# Designing an antibody against a DUF465 protein

The starting design is an antibody Fv modelled against a DUF465 domain-containing protein from Gammaproteobacteria. All structures and binding effects here are computed, not measured.

Target sequence: MLGENHLLTTDFPEFKEMIQTLCEQDNQFKQENSRYSLLDKEIRELELSNTPISDDEMHKLKHDRSVLKDALYARLKQMPA

Starting design: VH: EVQLLESGGGLVQPGGSLRLSCAASGFTISGIDMSWVRQAPGKGLEWVSAISDSGGSTYYADSVKGRFTISRDNSKNTLYLQMNSLRAEDTAVYYCAKLSLLSNYWGQGTLVTVSS VL: DIQMTQSPSSLSASVGDRVTITCRASQSVDAYLNWYQQKPGKAPKLLIYAAIFRASGVPSRFSGSGSGTDFTLTISSLQPEDFATYYCQQYADDPPYTFGQGTKVEIK

The two are predicted to dock like this:
């Protein structure tokens, strides 16, 4: 999935090489990063379009994205330096 | 309130044609990917066709390719499915759908029956 | 095309039972999988998006799991209103956005 590593590396530039390594070697990390990127894409498109979505639904998407971001970061912190 | 309302279904003989319409309200279909999904009586869901946000790309299931044409008229906020060379196996309820993640909307469907 | 295979095709269960429905893709769809509920005479309703997230208003007894090729929808305590047919759908990359064949859940 193009762009997935870019979003997470923008958020955590200090982990750029580790993110790439994990996406290549750890299928669970790769899939969670794909979900993070997918939710981020949906949120950006909704913010830029006239597609109606309630405030509660937008908050849910942003919450779900934040949960994924925290999980990905926790995994990055656990990697040996 | 978001609504998708399909119309244009009915009884048609094999080899015949129908045009389905889907009127959208509560949102603008311009700039949004839209799909047709069908369901034969007592059977499962089958994705049929999609049109991209710009209308520049159209996609079809192999079962309908060459016979069905998806289009839209943004000035009328309406999606269309032109169905030609209809066969008995095309008998189904046809749904108009916006198949985004959370912003996922379906119409109530319109029945197409292809029978001699 | 990516084929989606659901298991089982139908099941009967009692109110309160834990129900598990699986969906297998013929090739990886990453996390790009939705689950829908459809009641007789109605359009499908989104239950789970991105394989794991509940849609708005969906009760917490519904949960999704999996990634890649193997996915599971779980109903932790079946309720009478959960009588329906459930479909998975992949939306990886370009169309077609194929559905599984469905799983009919009947309450004993």
């Amino acid at each position: 999935m193009l762009g997935e590593n870019h979003l997470l590396t923008t958020d955590f530039p200090e982990f750029k090489e580790m993110i790439q390594t994990l996406c290549e070697q750890d299928n669970q990390f790769k899939q969670e990063n794909s979900r993070y990127s997918l939710l981020d894409k949906e949120i950006r498109e909704l913010e830029l379009s006239n597609t109606p979505i309630s405030d509660d639904e937008m908050h849910k998407l942003k919450h779900d994205r934040s949960v994924l971001k925290d999980a990905l970061y926790a995994r990055l912190k656990q990697m040996p330096a | 309130e978001v609504q998708l309302l399909e119309s244009g279904g009915g009884l048609v003989q094999p080899g015949g044609s129908l045009r389905l319409s889907c009127a959208a309200s509560g949102f603008t279909i311009s700039g949004i990917d839209m799909s047709w999904v069908r369901q034969a009586p007592g059977k499962g869901l089958e994705w049929v066709s999609a049109i991209s946000d710009s209308g520049g790309s159209t996609y079809y299931a192999d079962s309908v390719k060459g016979r069905f044409t998806i289009s839209r008229d943004n000035s009328k906020n309406t999606l269309y499915l032109q169905m030609n060379s209809l066969r008995a196996e095309d008998t189904a309820v046809y749904y108009c759908a916006k198949l985004s993640l959370l912003s996922n909307y379906w119409g109530q469907g319109t029945l197409v029956t292809v029978s001699s | 095309d990516i084929q989606m295979t659901q298991s089982p095709s139908s099941l009967s269960a009692s109110v309160g039972d834990r129900v598990t429905i699986t969906c297998r893709a013929s090739q990886s769809v990453d996390a790009y999988l939705n689950w829908y509920q459809q009641k007789p005479g109605k359009a499908p309703k989104l239950l789970i998006y991105a394989a794991i997230f509940r849609a708005s208003g969906v009760p917490s007894r519904f949960s999704g799991s999996g990634s890649g090729t193997d996915f599971t929808l779980t109903i932790s305590s079946l309720q009478p209103e959960d009588f329906a047919t459930y479909y998975c759908q992949q939306y990886a990359d370009d169309p077609p956005y194929t559905f599984g064949q469905g799983t009919k859940v009947e309450i004993k």

Numbering runs sequentially along each chain. The light chain lies against the target's helices, with its CDR-L2 loop gathered around target Arg35 and light Tyr49 hydrogen-bonded to target Asp64. Heavy Leu101 and Leu102 meet a patch that includes target Leu38, Leu39 and Leu61, while heavy Phe27 and Tyr105 reach a target loop at Pro52.

Candidate 1. Could heavy I32H boost binding to the target? Heavy Ile32, in CDR-H1, only grazes target Thr51. Prediction: No, it likely reduces binding. The variant cannot be placed reliably on the target, so contacts offer no explanation. The starting design remains the current lead.

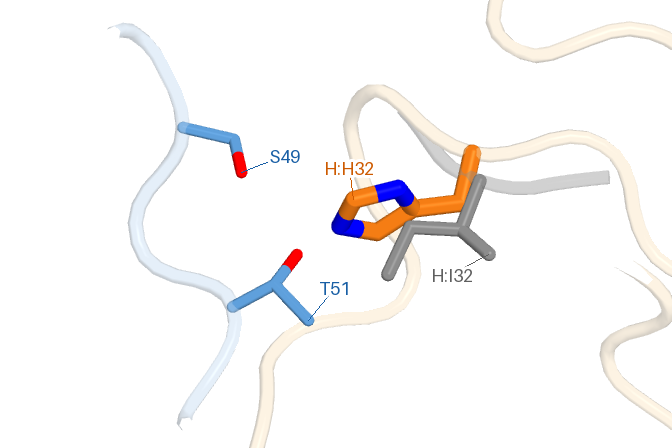
Heavy I32H beside target Ser49 and Thr51, with the old side chain in gray, the new one in orange and target residues in blue. Only one of the repeated predictions is pictured each time, with dashes for its possible hydrogen bonds; a bond that most other predictions lack is treated as absent in the text.

Candidate 2. Does heavy S100G + light Y32L + light Y49Q gain or lose affinity? Heavy Ser100 brushes target Glu42, and light Tyr32 rests on target Leu38. Light Tyr49, in the framework, contacts target Leu39 and Leu61 and hydrogen-bonds to Asp64. Prediction: It loses a great deal of affinity. No dependable binding arrangement emerges. Removing two aromatic rings may strip away useful packing, but no single substitution can be blamed.

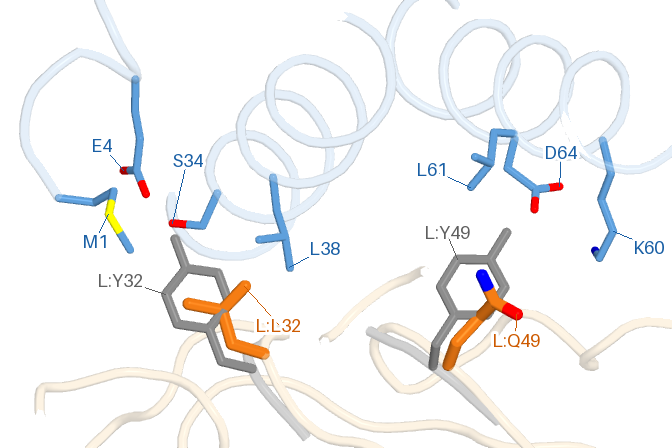
Light Y32L and Y49Q, overlaid on the earlier design's pose, with target residues including Leu38, Leu61 and Asp64.

Candidate 3. Is light Y91L an improvement over the current lead? Light Tyr91, in CDR-L3, lies against target Leu38. Prediction: Yes, an improvement, and it is carried forward. The leucine makes no lasting target contact, but the antibody shifts. Heavy Ile32 and Lys98 settle against target Thr51, and heavy Leu102 reaches target Leu39. Light Ala50 loses its backbone hydrogen bond to target Arg35, and light Ser67 leaves target Gln31. The smaller side chain may help indirectly, by letting the heavy chain seat better.

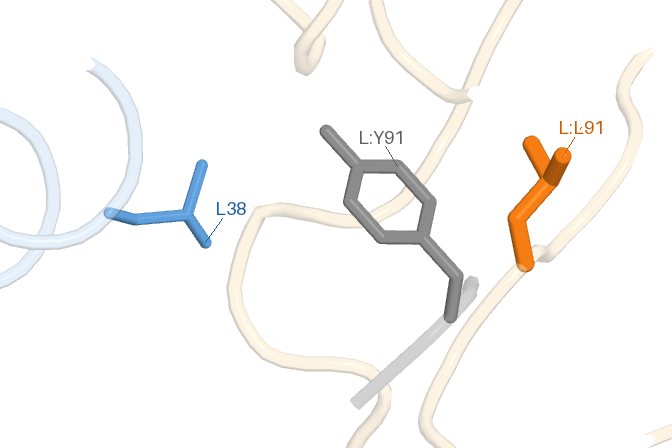
Light Y91L with target Leu38.

Candidate 4. Could light A31M strengthen binding? Light Ala31, in CDR-L1, touches target Arg35. Prediction: No, binding likely stays level, and alanine stays. Methionine reaches both target Arg35 and Leu38, and heavy Tyr105 gains a hydrogen bond to target Glu57. However, heavy Leu101 loses target Leu38, so the changes may cancel.

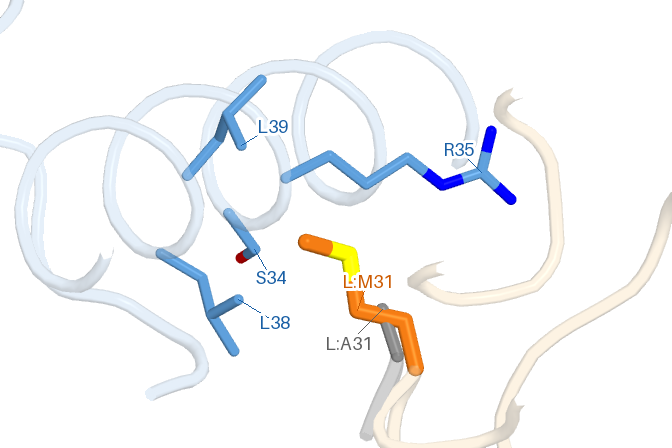
Light A31M with target Ser34, Arg35, Leu38 and Leu39.

Candidate 5. Does heavy Y105F gain or lose affinity? Heavy Tyr105, in CDR-H3, leans on target Pro52 and hydrogen-bonds to its backbone. Prediction: It gains affinity and becomes the current lead. Lacking the hydroxyl, phenylalanine gives up that bond and lies against both target Thr51 and Pro52. In this particular setting, the added packing may outweigh the lost bond.

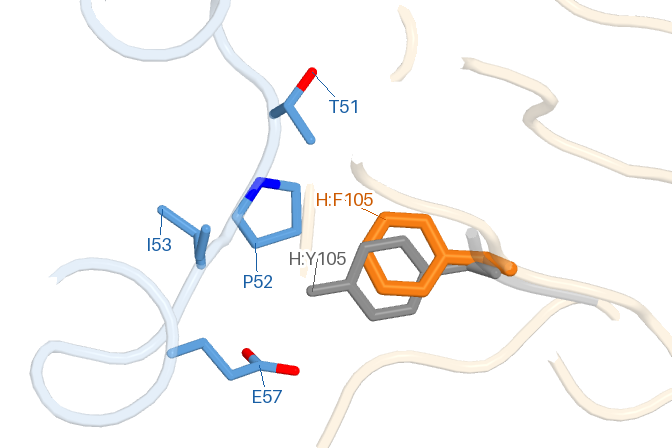
Heavy Y105F with target Thr51, Pro52, Ile53 and Glu57.

Candidate 6. Is light Y49F an improvement over the current lead? Light Tyr49 contacts target Leu61 and hydrogen-bonds to target Asp64. Prediction: No, it's a large step backward. The variant finds no convincing position on the target. Since only the hydroxyl is removed, its bond to the aspartate's carboxylate probably serves as an anchor.

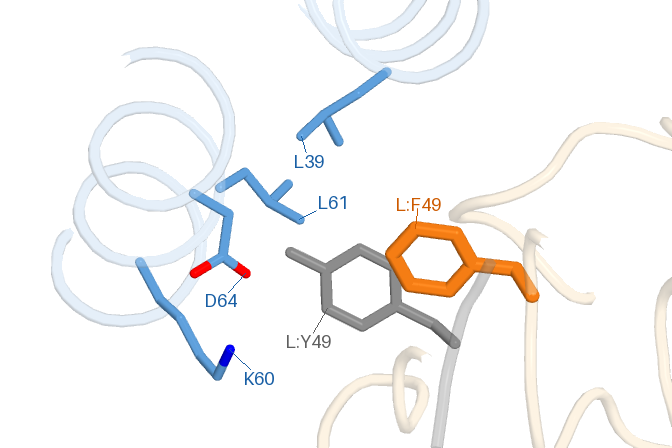
Light Y49F with target Leu39, Lys60, Leu61 and Asp64.

Candidate 7. Could light S56P boost binding? Light Ser56, in CDR-L2, makes only glancing contact with target Glu57 and Lys60. Prediction: No, it likely reduces binding sharply. The complex becomes uncertain, which such faint contacts do not explain. Proline restricts the backbone and lacks an amide hydrogen, so it may distort the loop.

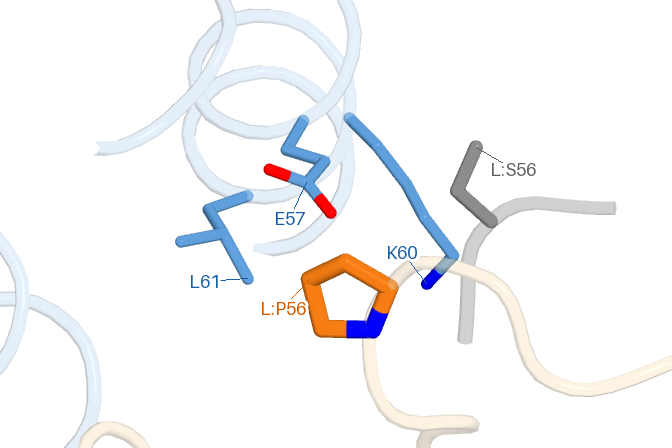
Light S56P with target Glu57, Lys60 and Leu61.

Candidate 8. Does light A50M gain or lose affinity? Light Ala50, in CDR-L2, now scarcely reaches target Arg35. Prediction: It gains affinity and is kept. Methionine spreads across target Arg35, Leu38 and Leu39, and light Phe53 picks up contact with target Arg35. The long, flexible, nonpolar side chain plausibly covers hydrophobic surface that alanine leaves open.

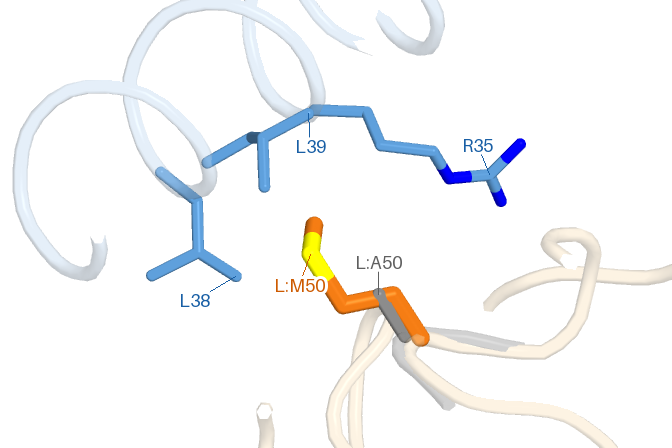
Light A50M with target Arg35, Leu38 and Leu39.

Candidate 9. Is heavy S100N an improvement over the current lead? Heavy Ser100, in CDR-H3, has no consistent target contact at this stage. Prediction: No, it's a major setback. Asparagine makes none either. Light Met50 gains a backbone hydrogen bond to target Arg35, but heavy Val2, Ile32 and Leu101 lose target Pro52, Thr51 and Leu38, respectively. The larger side chain may nudge its neighbours out of place.

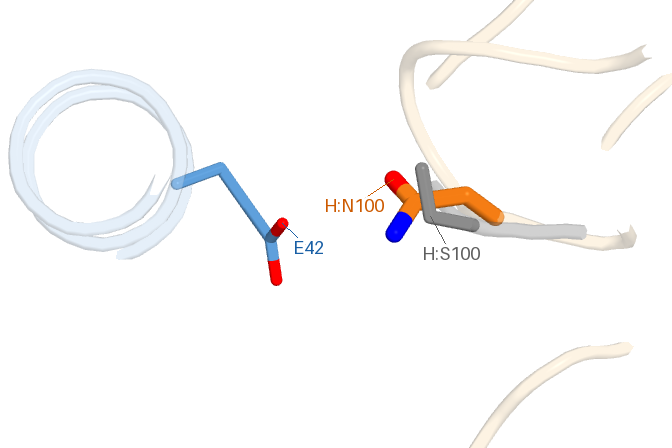
Heavy S100N with target Glu42.

Candidate 10. Could light F53W tighten binding? Light Phe53, in CDR-L2, nestles among target Arg35, Leu39, Asp64 and Leu68. Prediction: No, it likely weakens binding greatly. No trustworthy placement results. Tryptophan's double ring is probably too bulky for a space that phenylalanine already fills.

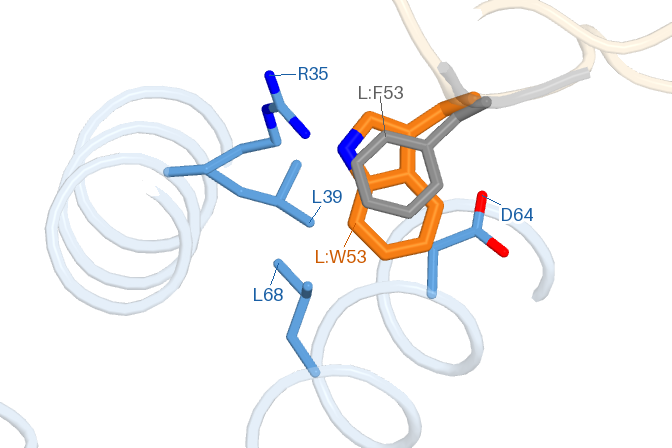
Light F53W, overlaid on the earlier design's pose, with target Arg35, Leu39, Asp64 and Leu68.

Candidate 11. Does heavy K98R gain or lose affinity? Heavy Lys98, in CDR-H3, rests against target Thr51. Prediction: Neither; affinity is about unchanged, and lysine stays. Arginine replaces that packing with a hydrogen bond to the same threonine, apparently an even trade.

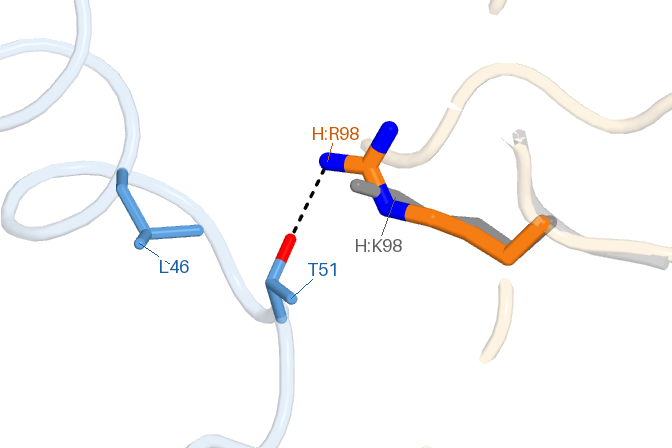
Heavy K98R with target Leu46 and Thr51.

Candidate 12. Is heavy G31D + I32H + F105Y an improvement over the current lead? Heavy Gly31, in CDR-H1, has no regular target partner. Heavy Ile32 contacts target Asn50 and Thr51, and heavy Phe105 contacts target Pro52. Prediction: No, it's a big step backward. The aspartate finds no stable partner, the histidine keeps only target Thr51, and the tyrosine hydrogen-bonds to the backbone of target Pro52. Light Met50 adds a backbone bond to target Arg35. These modest changes neither explain so large a loss nor single out one substitution.

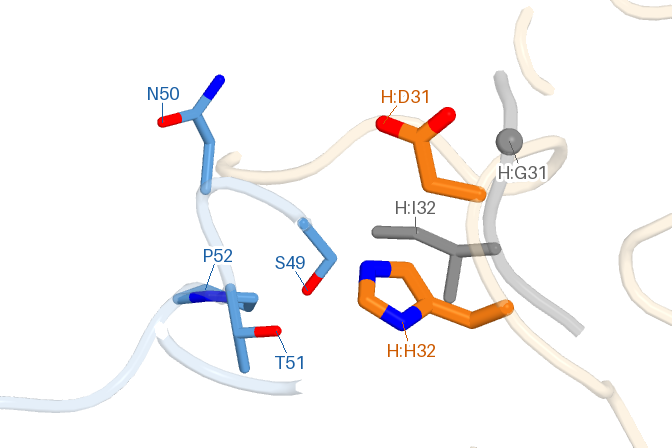
Heavy I32H and G31D with target Ser49, Asn50, Thr51 and Pro52.

Candidate 13. Could light R54I boost binding? Light Arg54, in CDR-L2, hydrogen-bonds through its backbone to target Lys60. Prediction: No, binding likely stays level, and arginine is retained. Isoleucine makes the same backbone bond, which suggests that the side chain matters little here.

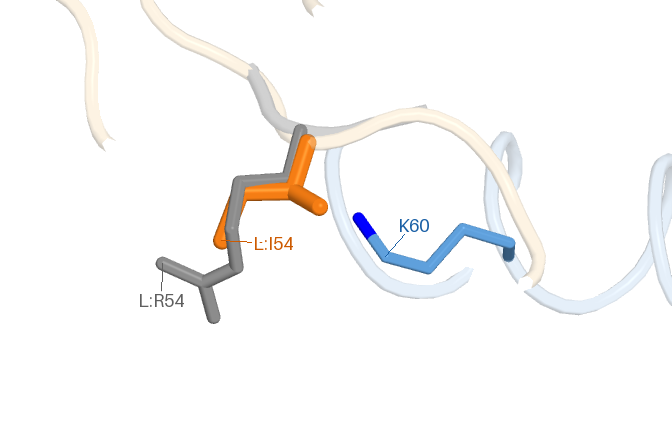
Light R54I with target Lys60.

Candidate 14. Does heavy G26R gain or lose affinity? Heavy Gly26, in CDR-H1, makes no sustained target contact. Prediction: Neither; affinity is much the same, and the current lead stands. Arginine just skims target Pro52, while heavy Phe105 loses its contact there. The position seems too peripheral to add much.

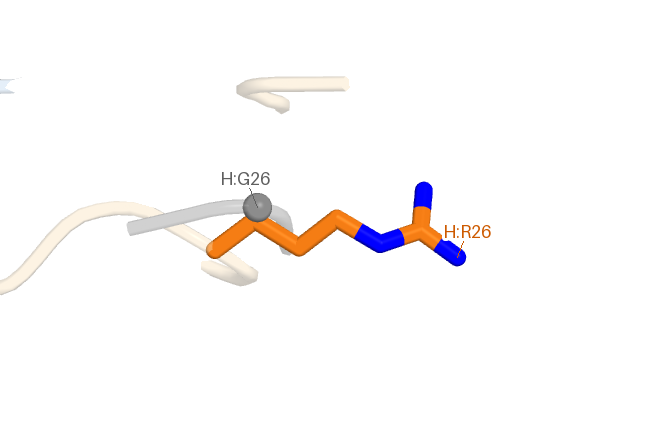
Heavy G26R, with no target residue close enough to be drawn.

Candidate 15. Is heavy I32H + heavy F105Y + light Y32R an improvement over the current lead? Heavy Ile32 touches target Asn50 and Thr51, heavy Phe105 touches target Pro52, and light Tyr32, in CDR-L1, touches target Leu38. Prediction: Yes, an improvement, and all three are kept. The histidine holds target Thr51, and the tyrosine regains its bond to the backbone of target Pro52. The arginine lies against target Leu38 despite the like charge of target Lys41 nearby. Heavy Leu102 adds target Leu46, and light Met50 gains a backbone bond to target Arg35. Both heavy substitutions also appear in candidate 12, so their effect may depend on their company, but light Y32R is never tested alone and cannot take the credit.

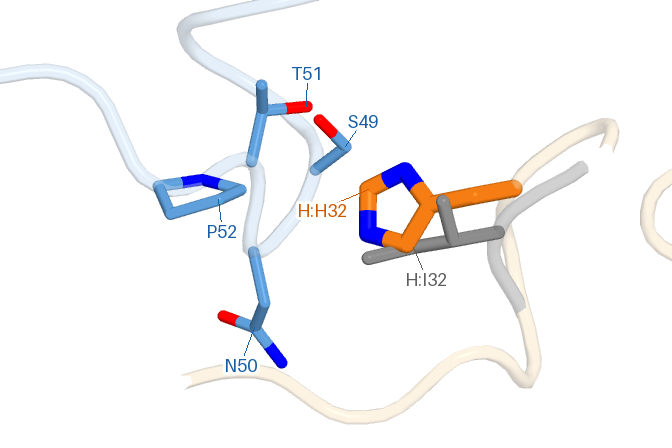
Heavy I32H with target Ser49, Asn50, Thr51 and Pro52.

Candidate 15 is the best design overall, with a confidently modelled interface and far better predicted binding than the start. It carries heavy I32H and light Y32R + A50M + Y91L, with heavy position 105 back to its original tyrosine.

Final design: VH: EVQLLESGGGLVQPGGSLRLSCAASGFTISGHDMSWVRQAPGKGLEWVSAISDSGGSTYYADSVKGRFTISRDNSKNTLYLQMNSLRAEDTAVYYCAKLSLLSNYWGQGTLVTVSS VL: DIQMTQSPSSLSASVGDRVTITCRASQSVDARLNWYQQKPGKAPKLLIYMAIFRASGVPSRFSGSGSGTDFTLTISSLQPEDFATYYCQQLADDPPYTFGQGTKVEIK

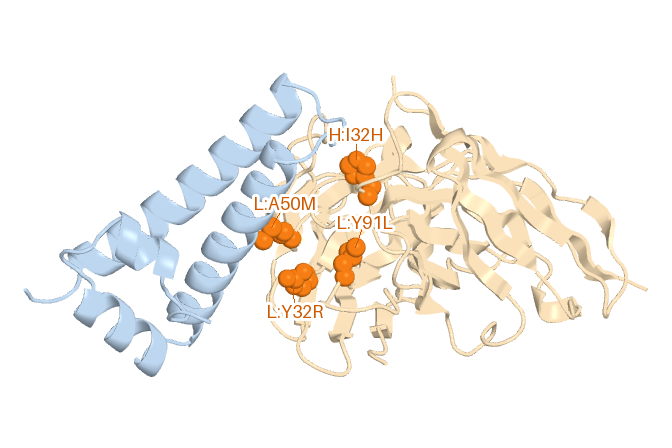
The final complex, with the target in pale blue, the antibody in pale orange and side chains that differ from the start as orange spheres.

What does this target want from a binder? The predictions favor nonpolar coverage of its helices: light Met50 over target Arg35, Leu38 and Leu39, light Phe53 against target Leu39 and Leu68, and heavy Leu101 and Leu102 across the patch that includes target Leu38, Ile43, Leu46 and Leu61. They also favor a tyrosine at light 49, whose hydroxyl reaches target Asp64. Backbone bonds from light Met50 and Gly66 to target Arg35, and from light Arg54 to target Lys60, complete this face.

At the target's Thr51 and Pro52 loop, the favored design uses the rings of heavy Phe27, His32 and Tyr105, though the best choices at heavy 32 and 105 appear to depend on context. Leucine is preferred to tyrosine at light 91, even without a direct contact.

The predictions argue against removing the hydroxyl at light 49, enlarging light 53 to tryptophan, or placing proline at light 56 or asparagine at heavy 100. Longer side chains at light 31 and heavy 26 bring no expected gain.